# Side-chain replacements in a minibinder for diaminobutyrate-2-oxoglutarate aminotransferase

The target was diaminobutyrate-2-oxoglutarate aminotransferase from Pseudomonadota.

Target sequence: MQSFADTDTINTTDTTDTMNTNNPPYTDDDYCAILKQVFEASFNVQIIGGAEEPFYQAPTKNTPAIIYYKANYPRSLLHEMAHYCLAGQKRRQLDDYGYWYAPCGRTAEQQQAFENVEARPQALEKAFCQHIGLPFCPSLDDFSGKQASETFVHALKKHHESMMTNPPPSAKKALQALSQCHVMLKQT

Starting binder: MEVTPGVTEEDARALIRYAVRRSGSRDVEEIARLTLVQLLNSEDYDSEETERRVRELVREVLA

Structure prediction before any mutation:
Amino acid sequence: MQSFADTDTINTTDTTDTMNTNNPPYTDDDYCAILKQVFEASFNVQIIGGAEEPFYQAPTKNTPAIIYYKANYPRSLLHEMAHYCLAGQKRRQLDDYGYWYAPCGRTAEQQQAFENVEARPQALEKAFCQHIGLPFCPSLDDFSGKQASETFVHALKKHHESMMTNPPPSAKKALQALSQCHVMLKQT
Amino acid sequence: MEVTPGVTEEDARALIRYAVRRSGSRDVEEIARLTLVQLLNSEDYDSEETERRVRELVREVLA
């Protein structure tokens, strides 16, 4: 038990790499239930699935922050959690209904700006996925049919290396919580 | 100059223009709030300077 709760990269990297070479052995519901449990135990948030589109509800005097993820998709949960972990105190006090990502054409410059904003959170999402053996795929909402730019792919790689070597405090805390998921998933 | 890690002032202007178009608003504080939800992406970064700069950029775009 102590080795699973310990700091850092050695156990998670080895376990993540091993699990990434195989299909996930657990259902989406299993992943979501355990991810909810470990993140709510580590952070003052509620995590609720079943949303048609993800959104974030800032805390009030009487309620914690609420993270809504899409359907039963573990990657939607991890995507929203990555944004939460990187958000500063000011952003955590702002509701985010995600309407910005509605399908409508961005100019090339707006798409590049969106990609530049998303590169760091999605790098953390990639680290989360690797930590629990889920495959990662960039999430860019672009109805033009355009895939992630080479600029985005490069920025993602750079930020991912930073996350693996020096994650910010909430990201580090989240990665430590994910180490508990391997133990819990094996018990299902 | 970057307003947040990896996001330039020109990127911020593009996001502001997008927020104006999507919201239909010309209210500086509303556009700034919508833009800041996108830009405040680091807990290890001082957000006060970013907020000030974003409001200035919003005023420039709406001028």

All structures and binding changes were predicted by computation, and none was checked by measurement.

## R22K and E43R

In the starting binder, the first baseline, R22 of helix 1 lay against target W100. Loop residue E43 bonded to target L86 and S170 and formed a salt bridge with R92. For binding, R22K with E43R was predicted to be very harmful. The mutant could not be placed reliably and was discarded. Charge reversal at 43 was a plausible cause.

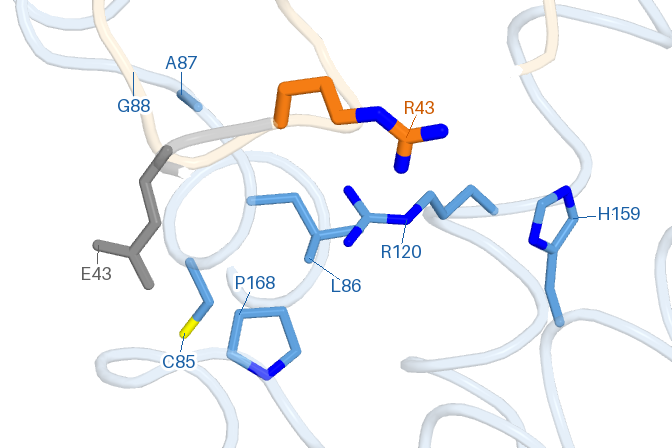
E43R overlaid on the earlier pose near target L86, R120 and P168, with the old side chain gray, the new orange and target residues blue. Dashes in these pictures mark polar contacts in a single prediction; the text follows the consensus of the predictions, so the two can differ.

## G6Q and A19L

Binder loop residue G6 grazed target N116, and A19 of helix 1 touched target W100. Following G6Q and A19L, the target was expected to be bound less well than by the baseline. L19 met target Y99 instead, and binder V7 lost target V117. A bulkier side chain may have displaced the binder. Neither replacement was kept.

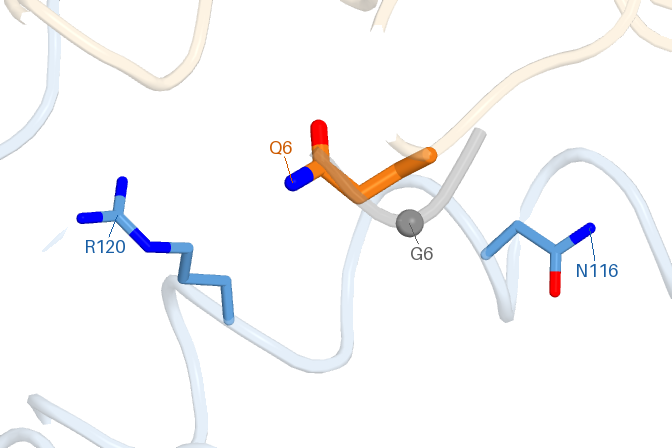
G6Q beside target N116 and R120.

## A14T, R17Y and R22W

On binder helix 1, A14 touched target E109 and Q110, R17 brushed Q110, and R22 met W100. Together, A14T, R17Y and R22W weakened predicted binding and were dropped. T14 touched target Q110 and A113, Y17 had no lasting partner, and W22 moved to Y99. Contacts with target G105 and R106 disappeared, suggesting a poorly seated helix.

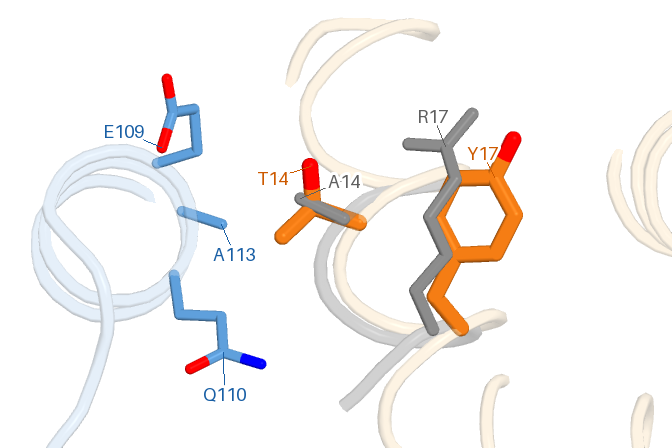
A14T and R17Y near target E109, Q110 and A113.

## Y18F and S42D

Y18 of binder helix 1 rested against target W100, R106 and Q110, while loop residue S42 shared a backbone hydrogen bond with target L86. Modelled binding under Y18F and S42D was improved, and this mutant became the baseline. F18 contacted target Y99, R106 and Q110. D42 kept the backbone bond and added a salt bridge to target R120. That charge pairing offered a likely explanation, although neither replacement was tested alone.

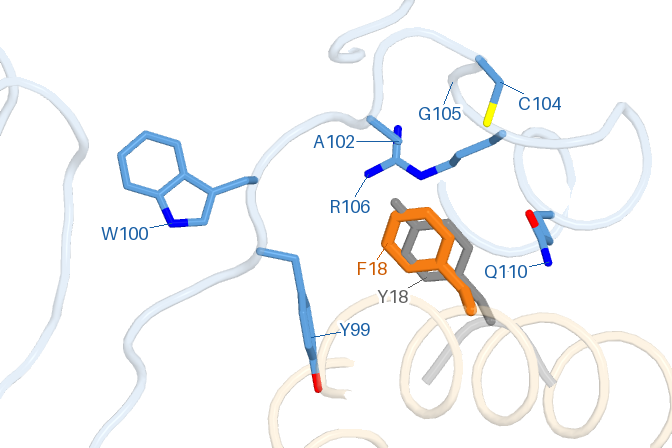
Y18F among target Y99, W100, R106 and Q110.

## L15K and R17K

On binder helix 1, L15 touched target A113, and R17 now formed a salt bridge with target E109. L15K with R17K was computed to be highly detrimental to binding, so the baseline stood. No dependable pose emerged. Putting a charge where leucine had covered nonpolar surface was probably costly.

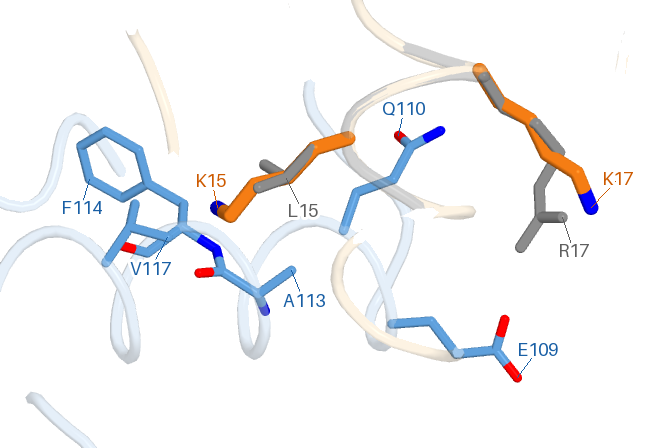
L15K and R17K overlaid on the earlier pose near target E109, A113 and F114.

## F18L and L40Y

Binder F18 lay against target Y99, R106 and Q110, and loop residue L40 held target R91 through packing and a backbone hydrogen bond. Following F18L and L40Y, predicted binding fell far below that of the baseline, which was retained. L18 exchanged target Y99 for W100, while Y40 only grazed R91. Either the missing ring at 18 or the looser hold on R91 could have been responsible.

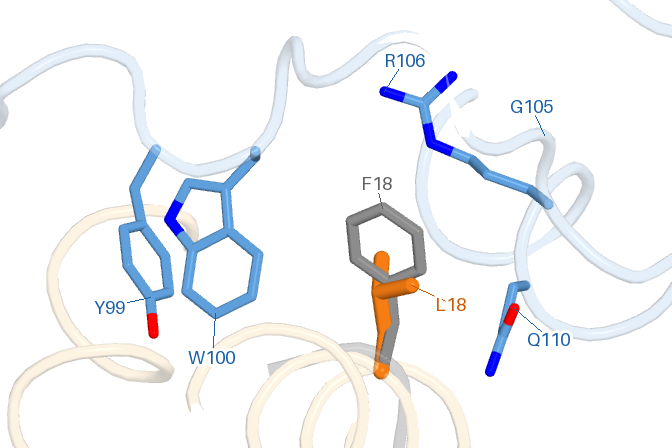
F18L among target Y99, W100, R106 and Q110.

## L39V and D44K

L39 of binder helix 2 scarcely reached target V117, and loop residue D44 skimmed target P168 and P169. L39V with D44K strengthened predicted binding, and both were carried forward. Neither new side chain had a steady target partner, but binder P5 and N41 gained packing against target R120, as did binder D46 against target G88. The benefit appeared indirect, and the contacts did not establish its cause.

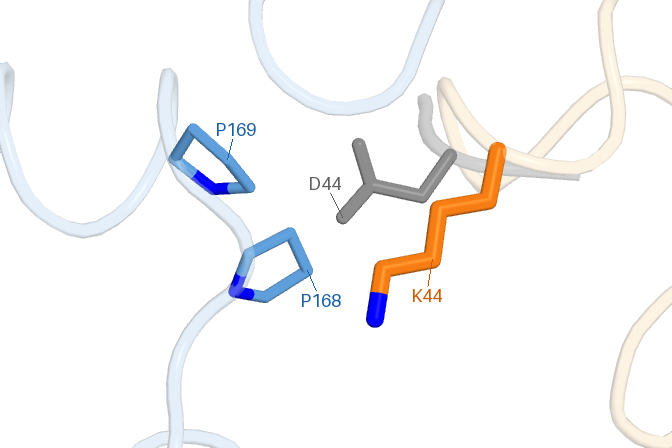
D44K near target P168 and P169.

## D11E and Q38F

D11 of binder helix 1 touched target A113 and hydrogen-bonded to N116, while Q38 of helix 2 met target W100. Computed binding under D11E and Q38F was impaired, and the pair was dropped. E11 kept the same partners, and F38 added target F114. These contacts did not explain the decline, though either larger side chain might have fitted awkwardly.

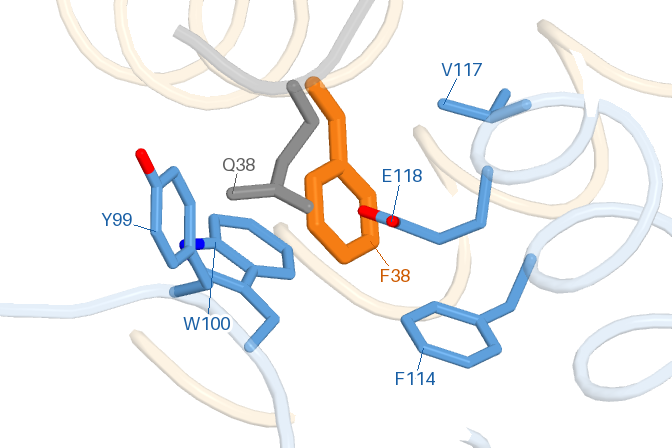
Q38F near target W100, F114 and V117.

## L40P and E48P

Binder L40 leaned on target R91, and E48 of helix 3 brushed target K90. For binding, L40P with E48P was predicted to be harmful, and neither was kept. P40 shifted to target V117 and P121, and binder N41 lost target R120. Proline restricts the backbone and lacks an amide hydrogen, so it may have distorted the loop or helix.

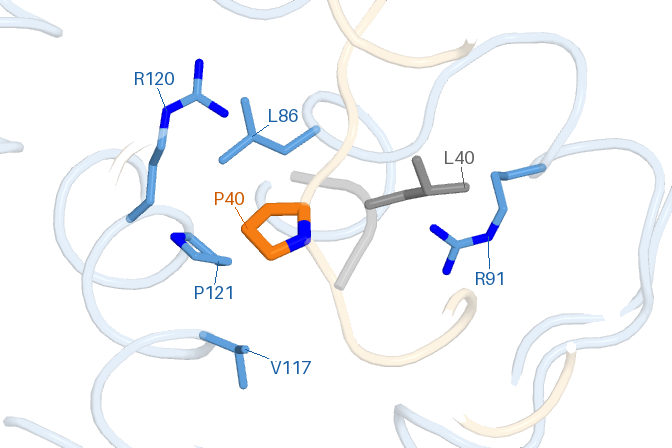
L40P near target R91, V117 and P121.

## L36I and L40A

L36 of binder helix 2 lightly touched target R91, against which binder L40 also rested. Following L36I and L40A, the target was expected to be bound about as well as by the baseline, which stayed in place. Both new residues maintained those contacts, suggesting that position 40 did not need leucine's full length.

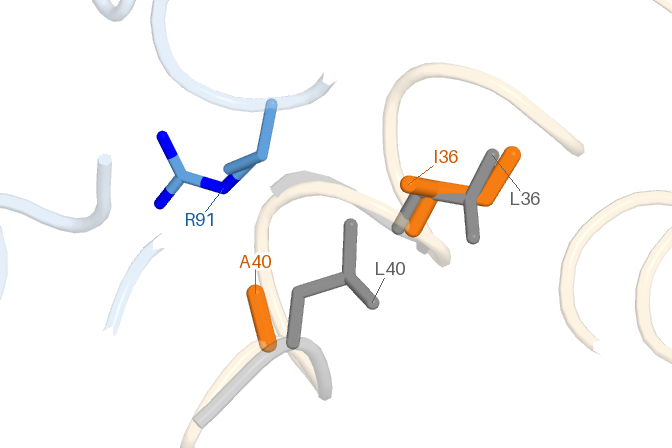
L40A and L36I beside target R91.

## D42N and E43H

In the binder loop, D42 bonded to the target L86 backbone and paired with R120, while E43 touched target G88 and hydrogen-bonded to S170. D42N with E43H greatly weakened modelled binding and was rejected. N42 offered target R120 a hydrogen bond in place of the salt bridge, and H43 contacted target L86 and P168. Removing negative charge near an arginine probably contributed.

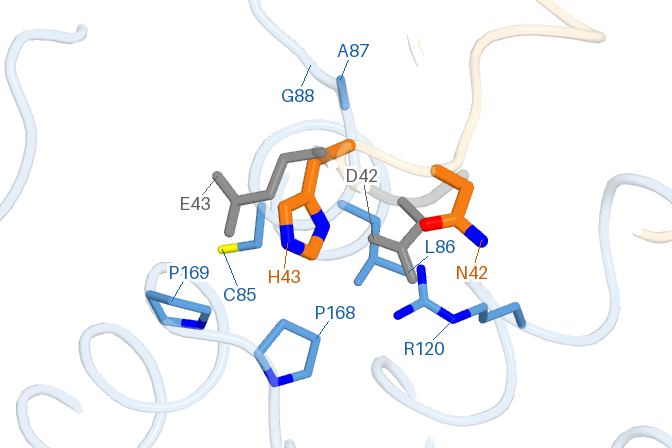
D42N and E43H near target L86, R120 and P168.

## A14G and D46Y

Binder A14 sat against target E109 and Q110, and loop residue D46 hydrogen-bonded to the target backbone from G88 to R91. Predicted binding under A14G and D46Y was severely impaired, and the baseline stood. The mutant had no reliable pose. Glycine could have destabilized helix 1, while tyrosine seemed ill suited to reproducing aspartate's compact bonding network.

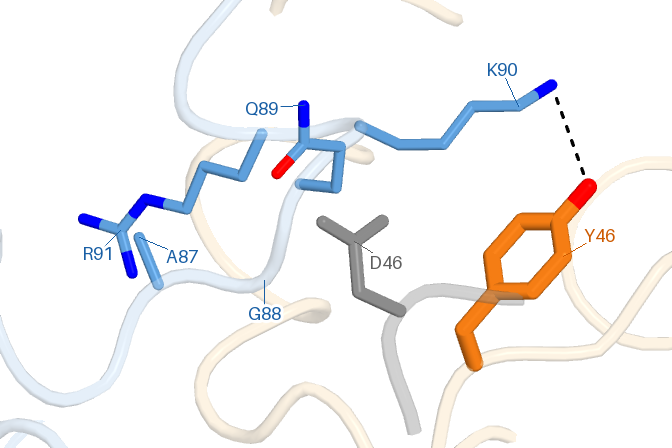
D46Y beside target G88, Q89, K90 and R91.

## V7L and D42L

Binder loop residue V7 touched target V117, while D42 engaged target L86 and R120. For binding, V7L with D42L was computed to be very damaging, and both were discarded. L7 still met target V117, and L42 joined it there, giving up the backbone bond and salt bridge. Nonpolar contact apparently could not substitute for these interactions.

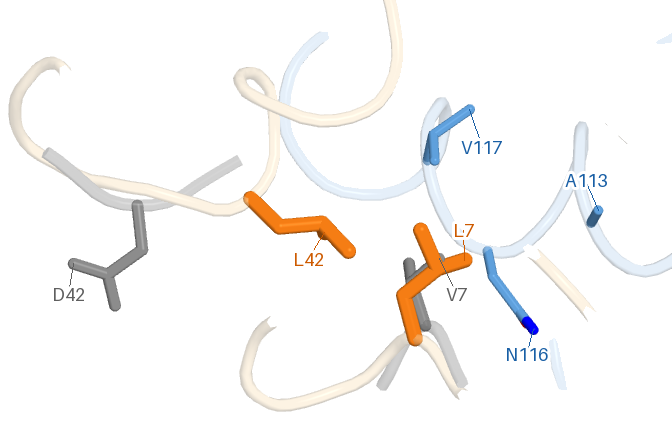
D42L and V7L near target A113, N116 and V117, with the old binder overlaid on the new pose.

## Q38L, S47A and V58T

Binder Q38 touched target W100. On binder helix 3, S47 grazed target K90, and V58 had no steady target partner. Following Q38L, S47A and V58T, the target was predicted to be bound better than by the baseline, and all three were adopted. L38 spanned target W100 and F114, A47 settled against K90, and T58 still lacked a partner. Leucine plausibly suited the aromatic patch, and alanine favors helices, but their contributions were not separated.

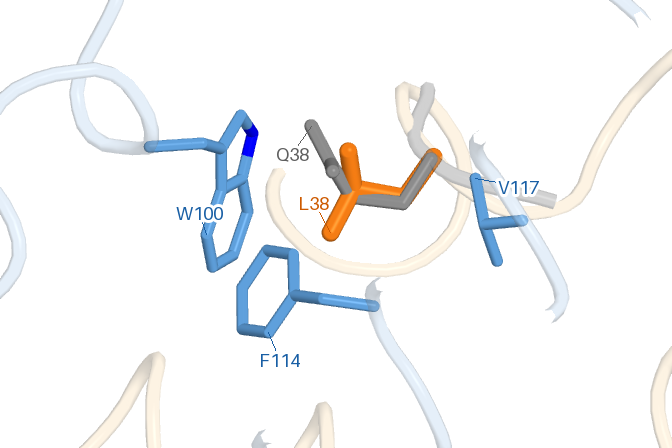
Q38L near target W100, F114 and V117.

## R17M and R33M

Binder R17 now only brushed target Q110, while R33 of helix 2 lay against target L94. R17M with R33M sharply weakened computed binding, so the baseline was retained. Each methionine merely grazed the same partner, and binder R21 and L34 lost target Q110 and Y99, respectively. Looser packing or the loss of positive charge may have mattered.

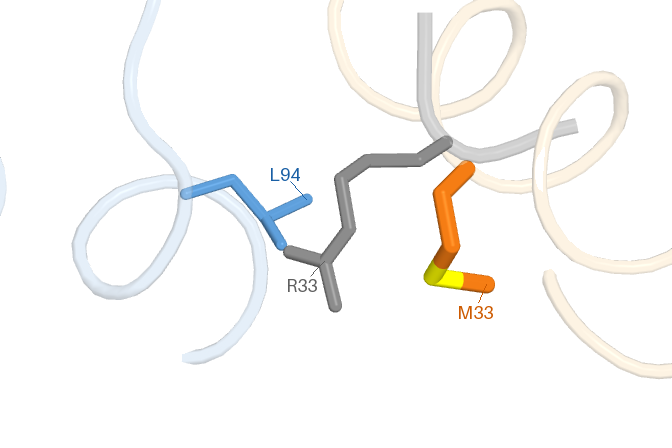
R33M beside target L94.

## D11E, A14I and L38K

Binder D11 contacted target A113 and N116, A14 met E109 and Q110, and L38 covered W100 and F114. Modelled binding under D11E, A14I and L38K was greatly impaired, and none was kept. E11 retained its bond to target N116, I14 added A113, and K38 left F114 while forming a salt bridge with E118. Lysine may have suited the aromatic patch poorly, and lost contacts with target G105 and R106 suggested that helix 1 had also shifted.

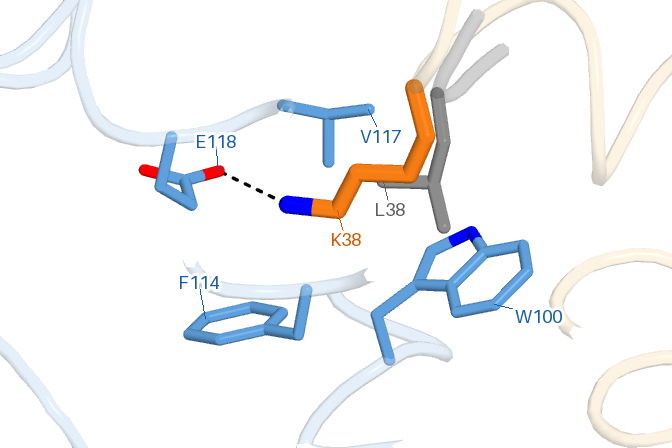
L38K near target W100, F114, V117 and E118.

## The final design and the target's preferences

The best design carried Y18F, Q38L, L39V, S42D, D44K, S47A and V58T. Its interface was modelled with confidence, and it was predicted to bind far better than the starting binder.

Final binder: MEVTPGVTEEDARALIRFAVRRSGSRDVEEIARLTLVLVLNDEKYDAEETERRVRELTREVLA

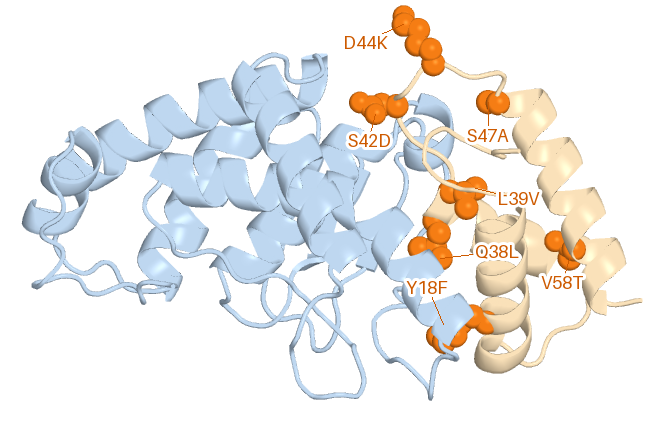
The final complex, with the target pale blue, the binder pale orange and side chains that differ from the start as orange spheres.

The predictions favored a nonpolar binder face over target Y99, W100, A113 and F114, built from leucines at 15, 34 and 38, phenylalanine at 18, and small alanines at 14 and 19. They also favored an acidic loop, with binder D42 and E43 pairing with target R120 and D42 bonding to the L86 backbone. Around these, binder D11 and R21 hydrogen-bonded to target N116 and Q110, binder R33 and V37 covered target L94, and binder A47 and E51 engaged target K90.

The predictions disfavored mutants that removed the acids at binder positions 42, 43 or 46, put lysine at 15 or 38, replaced the alanines at 14 or 19, or exchanged R17 and R33 for methionine. Position 40 tolerated alanine, whereas mutants with tyrosine or proline there fared worse. Because every mutant combined replacements, each preference for a single position remained an inference.